Researcher: The target is an immunity protein from Pseudomonas: MNHIKDIIINESIADVLTALAPISSQPRIDRLYTSYRFEALGTGELWNTYEKLIIDGVLARDERGRATKGPNWKEPDFITQEKYSLTEE

The starting binder is an antibody Fv: VH: EVQLVESGGGLVQPGGSLRLSCAASGFSPRNYYVHWVRQAPGKGLEWVGWIRTGSGNTDYADSVKGRFTISADTSKNTAYLQMNSLRAEDTAVYYCAREGSGESGFLYWGQGTLVTVSS VL: DIQMTQSPSSLSASVGDRVTITCRASQDIDNDLAWYQQKPGKAPKLLIYSASSLQSGVPSRFSGSGSGTDFTLTISSLQPEDFATYYCQQHFYYPGTFGQGTKVEIK

Folding the sequences together gives this model.
């Protein structure tokens, strides 16, 4: 669907990771950035942002090291404002 | 073009160990993941785990967590699957697989290597 | 985990038949679904990615459709080389999961 492309391109890495990391695997997220915004992956900005979100408590890690919602997690503005009119899953 | 070749399969007793290799040739500069997928005889495909080359991050299916370890040697373009505490239900052909650049799904597969766990 | 359910588990068909295989996800996976063909003794081969995009080198008689939870692989005119087992796989949610497979046999 074209909405995911626009989200990757237009939204901050932090907001995208806040929405996606708790439900999607690292390979999928890397693939999305490879397709639409490779410089974020290639420069390390994606991974650095992920680690900062863990440090800030926006995300957390479970016992396997998978991302979960952290104690400071909140839904990003592009979701709450329905910027892309996404159907909830 | 990417080519993948698995090796190291064989017959092993329950409780034993075995190490599989996945040698890659060719190059995809935008895909860092190697996946392991297995298929028991006459059964479907089951994802086993992945490694992100370079960083070394891994993940595993529940059925193998704690028993299997994925590693990589980037100087040899090779990923490894270390299988410990093997059980009869681990009997399968083991494939390594990689995604295409930006595409969903596993575009590149090795030929598979058979692991048989039997007394 | 997301359950991927394929229908039917097996089917028999004649050369020239239109064959339809379905895959249902237990939750909405948008279009992040792949289809594979596997012949005995061979590795799976990617046919369709992103639910409907035909992989390079795959004959145009293969097509994919669907989004959300219900997906279909269609072979418009079955050929002798199409007798195989077909798998769907989702990659939207962790972990990526395969359907149980659909075996297509010649009648």
């Amino acid at each position: 669907m074209n909405h995911i492309k626009d989200i990757i391109i237009n939204e901050s890495i932090a907001d995208v990771l806040t929405a996606l990391a708790p439900i999607s695997s690292q390979p999928r997220i890397d693939r999305l950035y490879t397709s639409y915004r490779f410089e974020a992956l290639g420069t390390g900005e994606l991974w650095n942002t992920y680690e900062k979100l863990i440090i800030d408590g926006v995300l957390a890690r479970d016992e396997r090291g998978r991302a979960t919602k952290g104690p400071n997690w909140k839904e990003p503005d592009f979701i709450t404002q329905e910027k892309y009119s996404l159907t909830e899953e | 073009e990417v080519q993948l070749v698995e090796s190291g399969g064989g017959l092993v007793q329950p409780g034993g160990s075995l190490r599989l290799s996945c040698a890659a040739s060719g190059f995809s500069p935008r895909n860092y993941y190697v996946h392991w997928v297995r298929q028991a005889p006459g059964k479907g495909l089951e994802w086993v785990g992945w490694i992100r080359t370079g960083s070394g991050n891994t993940d595993y299916a529940d059925s193998v967590k704690g028993r299997f370890t994925i590693s990589a040697d980037t100087s040899k373009n090779t990923a490894y699957l270390q299988m410990n505490s093997l059980r009869a239900e681990d009997t399968a052909v083991y494939y390594c697989a990689r995604e295409g650049s930006g595409e969903s799904g596993f575009l590149y597969w090795g030929q598979g290597t058979l692991v048989t766990v039997s007394s | 985990d997301i359950q991927m359910t394929q229908s039917p588990s097996s089917l028999s068909a004649s050369v020239g038949d239109r064959v339809t295989i379905t895959c249902r996800a237990s939750q909405d996976i948008d279009n992040d679904l792949a289809w594979y063909q596997q012949k005995p003794g061979k590795a799976p081969k990617l046919l369709i990615y992103s639910a409907s995009s035909l992989q390079s080198g795959v004959p145009s008689r293969f097509s994919g459709s669907g989004s959300g939870t219900d997906f279909t692989l269609t072979i418009s005119s079955l050929q002798p080389e199409d007798f195989a087992t077909y798998y769907c796989q989702q990659h939207f949610y962790y972990p990526g999961t395969f359907g149980q497979g659909t075996k297509v046999e010649i009648k």

Where do they meet?

Modeller: Mainly on a helical patch of the target and the loop before it. With each chain numbered sequentially, heavy Y33 and W50 lie against target Q26 and P27. Salt bridges join heavy R52 to target D30, heavy E99 to target R31, and light D32 to target R28 and R31. Heavy D59 and D62 pair with target R66 and R64, respectively. All structures and effects on binding here are computed, and none has been tested experimentally.

Researcher: Is binding worse or better with light D30Y?

Modeller: Neither; predicted binding is about unchanged. This CDR-L1 aspartate only grazes target M1, and tyrosine only grazes target I4. Elsewhere, heavy E103 gains a hydrogen bond to target Y36 while light D32 loses its salt bridge to target R31, so gains and losses may cancel. The starting design remains the parent sequence.

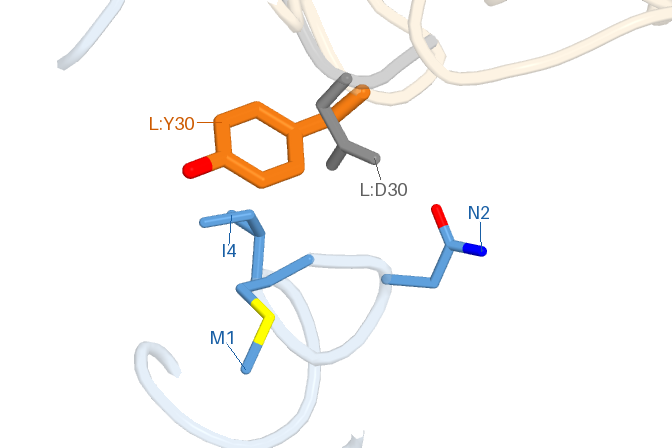
Light D30Y near target M1, N2 and I4, with the old side chain gray, the new one orange and target residues blue. Each close-up shows one of several predicted models, with close polar atoms joined by dashes; some don't hold up in repeat predictions, and the text doesn't count them.

Researcher: If the heavy R30S mutant were made, would it lose grip on the target?

Modeller: No, its predicted grip stays about the same. The CDR-H1 arginine rests against target T34 and F38, while serine makes no lasting contact, which suggests that this packing contributes little.

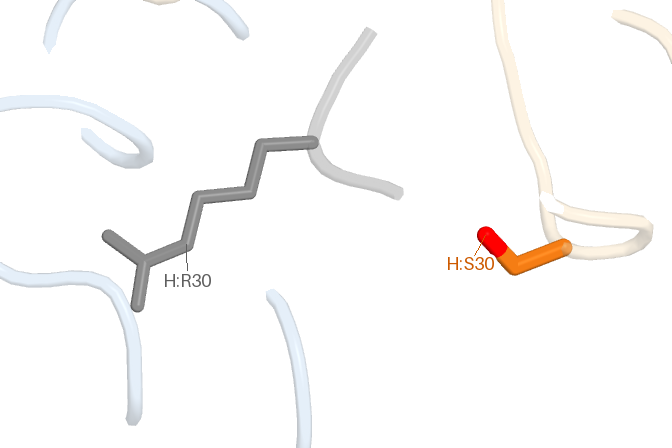
Heavy R30S, with the old binder overlaid on the new pose and no target residue near enough to draw.

Researcher: I'm deciding whether to order heavy R30A. Does it bind better or worse than the parent sequence?

Modeller: Neither, it's predicted to be about the same. Alanine keeps the contact with target F38 and gives up T34. The long, charged side chain appears dispensable, though neither replacement is carried forward.

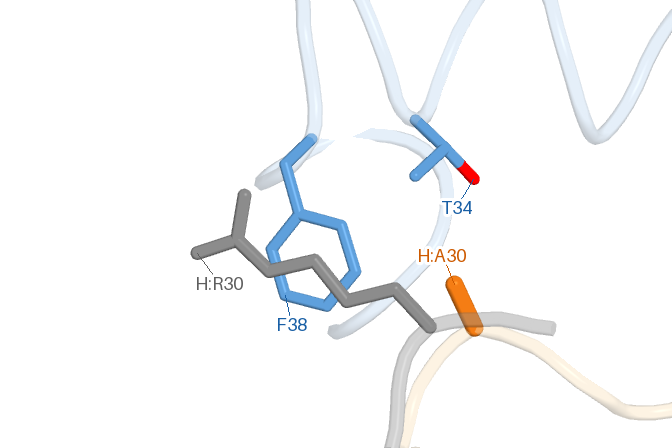
Heavy R30A beside target T34 and F38.

Researcher: Can you tell me whether binding gets worse or better with heavy R52V/E99V?

Modeller: Worse, according to the prediction. Heavy R52 in CDR-H2 and E99 in CDR-H3 pair with target D30 and R31, and valine can form neither salt bridge. That is a plausible cause, but the mutant cannot be placed reliably on the target, and the two effects cannot be separated.

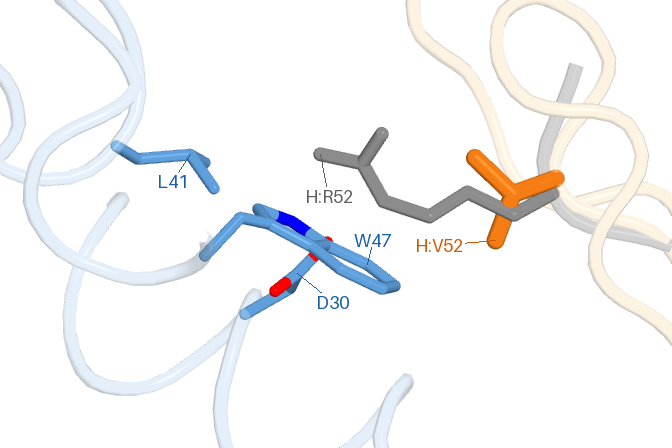
Heavy R52V, with the mutant overlaid on the earlier pose near target D30, L41 and W47.

Researcher: Is heavy E99Y/E103R likely to strengthen binding?

Modeller: No, it is predicted to weaken it greatly. Heavy E99 bridges to target R31, and E103 brushes the same arginine. Removing both CDR-H3 acids and adding a positive charge probably suits this basic patch poorly, although the new contacts are uncertain.

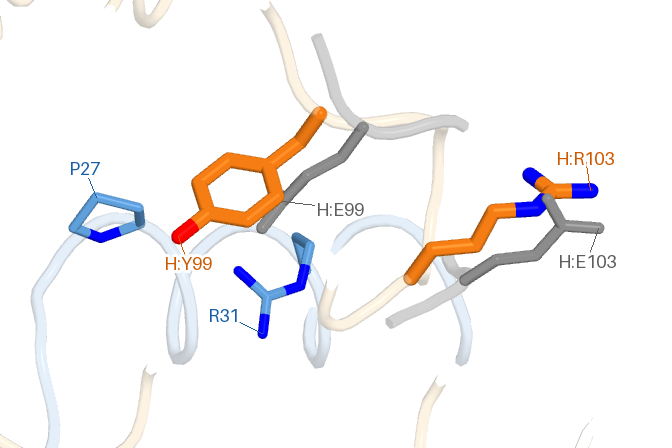
Heavy E99Y/E103R with target P27 and R31.

Researcher: Is binding worse or better with heavy R30G/S101V?

Modeller: Worse, as modelled. Heavy R30 lies on target T34 and F38, and heavy S101 in CDR-H3 skims T34. No dependable pose emerges for the mutant. Since serine and alanine are tolerated at heavy 30, glycine's flexibility or valine's branching seems a likelier cause than losing the arginine.

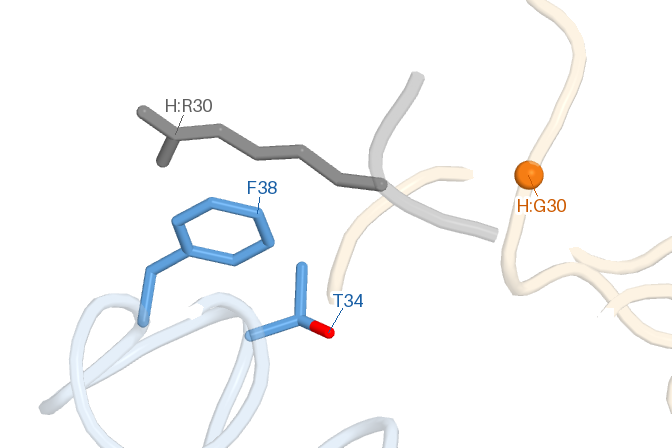
Heavy R30G, with the mutant superimposed on the earlier pose beside target T34 and F38.

Researcher: Would the heavy E103W mutant lose grip on the target?

Modeller: Yes, its grip is expected to loosen. The glutamate hardly touches target R31, yet its charge may suit that neighbourhood, or tryptophan may be too bulky. Without a trustworthy pose, the cause stays open.

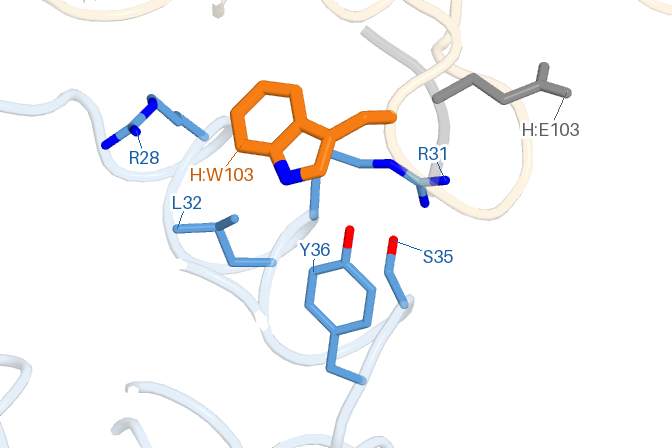
Heavy E103W among target R28, R31, L32, S35 and Y36.

Researcher: I'm considering heavy Y32P/E99D. Does it bind better or worse than the parent sequence?

Modeller: Better; predicted binding improves, and this becomes the parent sequence. In CDR-H1, tyrosine's packing against target L41 gives way to proline's faint contact with target D30. In CDR-H3, the salt bridge to target R31 becomes a glancing contact. These changes don't explain the gain. Proline may stiffen its loop while aspartate preserves the negative charge, but neither mutation can be credited alone.

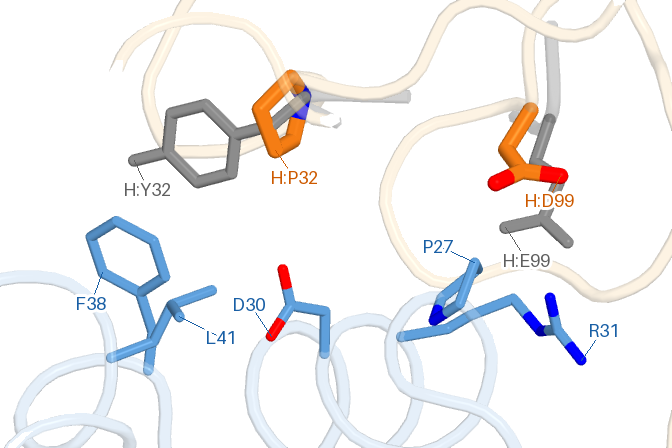
Heavy Y32P/E99D with target P27, D30, R31, F38 and L41.

Researcher: Can you tell me whether binding gets worse or better with heavy P29L?

Modeller: Most likely worse, by the prediction. This CDR-H1 proline lightly touches target F38 and L41, whereas leucine finds no stable contact. The proline may matter more for shaping the loop than for packing.

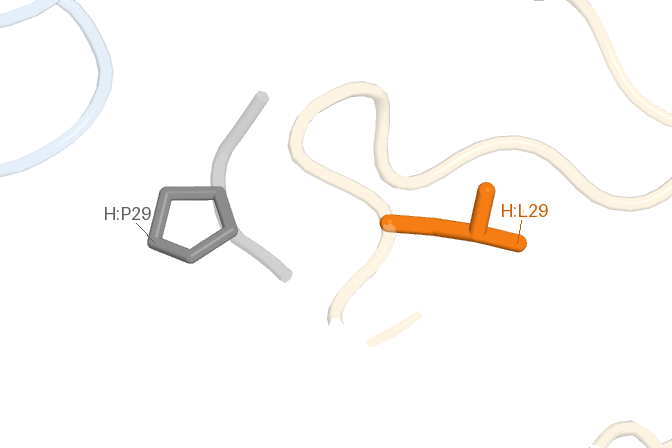
Heavy P29L, with the old binder superimposed on the new pose and no target residue within drawing range.

Researcher: Is light H91L likely to strengthen binding?

Modeller: Yes, the predicted gain is large, and the mutation joins the parent sequence. The CDR-L3 histidine scarcely reaches target R28 and R31. Leucine packs against target P27 and R31 and makes a backbone hydrogen bond to S25. A nonpolar side chain plausibly fits the proline ring and the arginine's hydrocarbon stem better. Elsewhere, light D30 gains a salt bridge to target R28, heavy P32 settles against target L41, and heavy Y33 adds a hydrogen bond to target Q26.

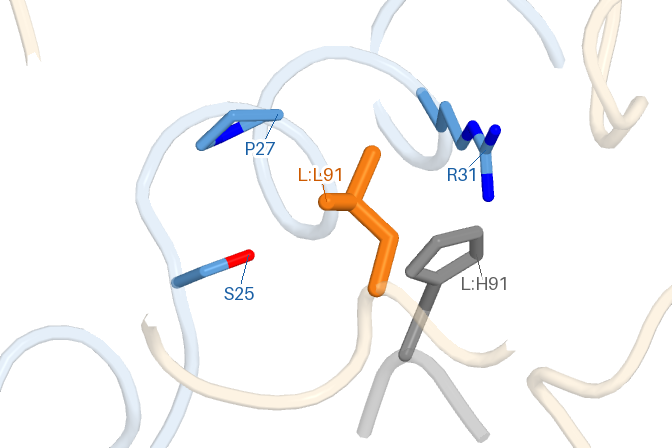
Light H91L beside target S25, P27 and R31.

Researcher: Is binding worse or better with heavy S104R/light D32Y?

Modeller: Far worse, in the prediction. Heavy S104 in CDR-H3 makes a backbone hydrogen bond to target R31, while light D32 in CDR-L1 pairs with that arginine and leans on target R28. The mutant's placement is unreliable, but adding a positive charge and removing an acid beside these arginines is probably unfavourable, as may be the added bulk.

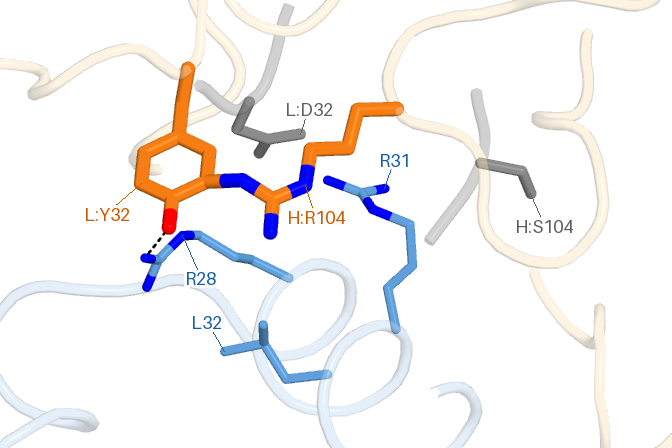
Heavy S104R/light D32Y with target R28, R31 and L32.

Researcher: If light P95E were made, would it lose grip?

Modeller: No, its modelled grip stays about the same, and the mutation is not kept. Proline and glutamate both just graze target R66 from CDR-L3, so the new charge yields no salt bridge. Nearby contacts reshuffle, with light Y94 gaining packing against target P27 and light L91 losing it against target R31.

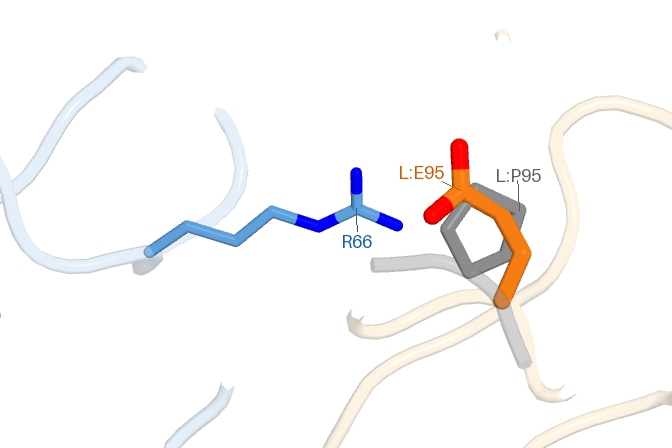
Light P95E near target R66.

Researcher: I'm deciding whether to order heavy S104W. Does it bind better or worse than the parent sequence?

Modeller: Worse; predicted binding drops sharply. Tryptophan lies against target R31 and L32, but the backbone hydrogen bond to R31 disappears. Light L91 also loses its packing on that arginine, and heavy N57 its hydrogen bond to target Q26. Despite some new contacts elsewhere, the large ring seems to disturb a fit that a small residue allows.

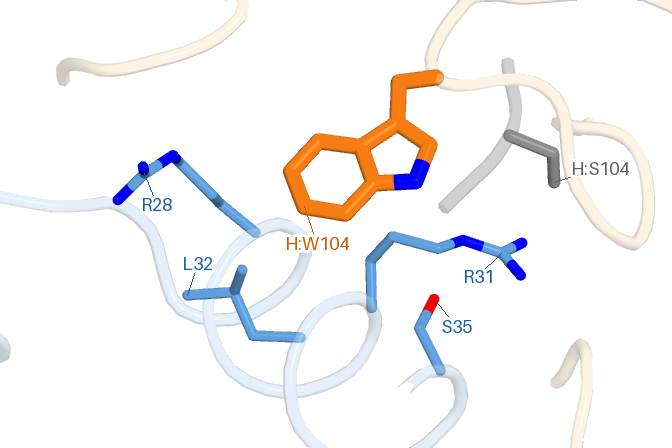
Heavy S104W among target R28, R31, L32 and S35.

Researcher: Can you tell me whether binding gets worse or better with heavy E103L/light F92E?

Modeller: It is expected to get much worse. In the current parent sequence, heavy E103 packs against target L32 and Y36, hydrogen bonds to Y36, and bonds through its backbone to S35. Leucine merely brushes target R31. In CDR-L3, glutamate replaces phenylalanine's packing on target R28 with a salt bridge, but loses the backbone bond to target S24. The pose shifts, and heavy Y33 and W50 lose contacts around target Q26 and P27. The new charge pair apparently cannot compensate, though either mutation could be responsible.

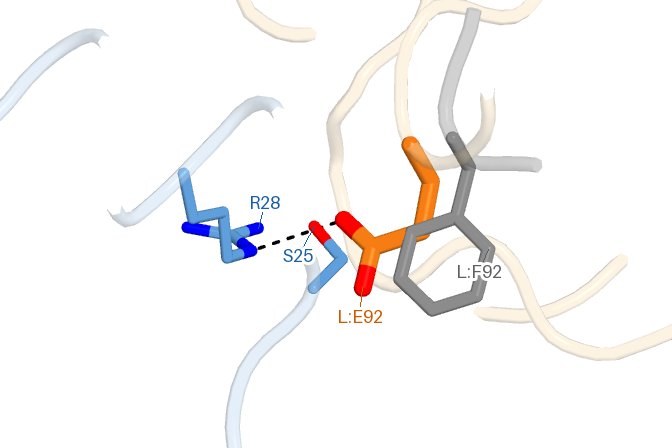
Light F92E near target S25 and R28, with the old binder overlaid on the new pose.

Researcher: Is heavy G102Q/E103Y likely to strengthen binding?

Modeller: No, it is predicted to weaken it. Glutamine makes a backbone hydrogen bond to target S35, which the CDR-H3 glycine only skims. Tyrosine, however, sits loosely by target R31, S35 and Y36, without glutamate's hydrogen bonds or packing. That fits the result for heavy E103W, although the glutamine may contribute too.

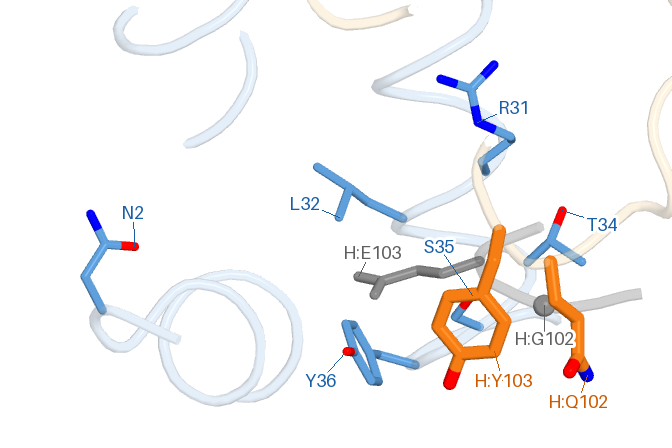
Heavy G102Q/E103Y with target R31, L32, T34, S35 and Y36.

Researcher: Is binding worse or better with heavy R52S?

Modeller: Far worse, as computed. The arginine forms a salt bridge with target D30 and rests on target W47. The mutant has no reliable pose, but a short, neutral serine is unlikely to do either job.

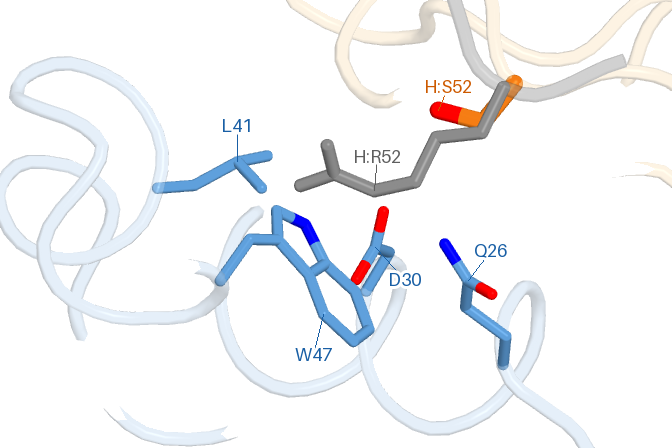
Heavy R52S with target Q26, D30, L41 and W47.

Researcher: Which design comes out best overall?

Modeller: The one carrying heavy Y32P/E99D and light H91L, which has a confidently modelled interface and is predicted to bind far better than the start: VH: EVQLVESGGGLVQPGGSLRLSCAASGFSPRNPYVHWVRQAPGKGLEWVGWIRTGSGNTDYADSVKGRFTISADTSKNTAYLQMNSLRAEDTAVYYCARDGSGESGFLYWGQGTLVTVSS VL: DIQMTQSPSSLSASVGDRVTITCRASQDIDNDLAWYQQKPGKAPKLLIYSASSLQSGVPSRFSGSGSGTDFTLTISSLQPEDFATYYCQQLFYYPGTFGQGTKVEIK

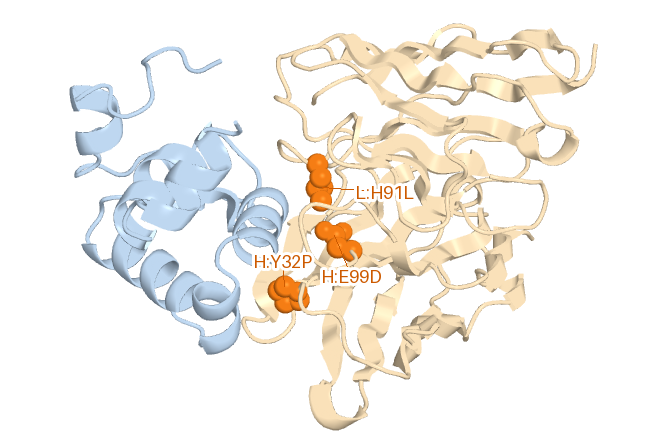
The whole final complex, with the target pale blue, the binder pale orange and side chains that differ from the start as orange spheres.

Researcher: What does this target want from a binder?

Modeller: The predictions favour acids around target R28 and R31, with nonpolar packing alongside. In the best design, heavy D99 and light D32 form salt bridges with target R31, light D30 pairs with target R28, and leucine at light 91 covers target P27 and R31. They also favour arginine at heavy 52 for target D30 and W47, glutamate at heavy 103 for target Y36, a small residue at heavy 104, and proline at heavy 29. Aromatic heavy Y33 and W50 and light F92, Y93 and Y94 line the target from I23 to R28, though no mutant isolates their contributions.

Heavy 30 and light 95 tolerate the replacements tried, as does light 30 in the starting design. The predictions argue against bulky residues at heavy 103 or 104, against shortening heavy R52 to a neutral residue, and against combinations that remove acids or add positive charge near target R31.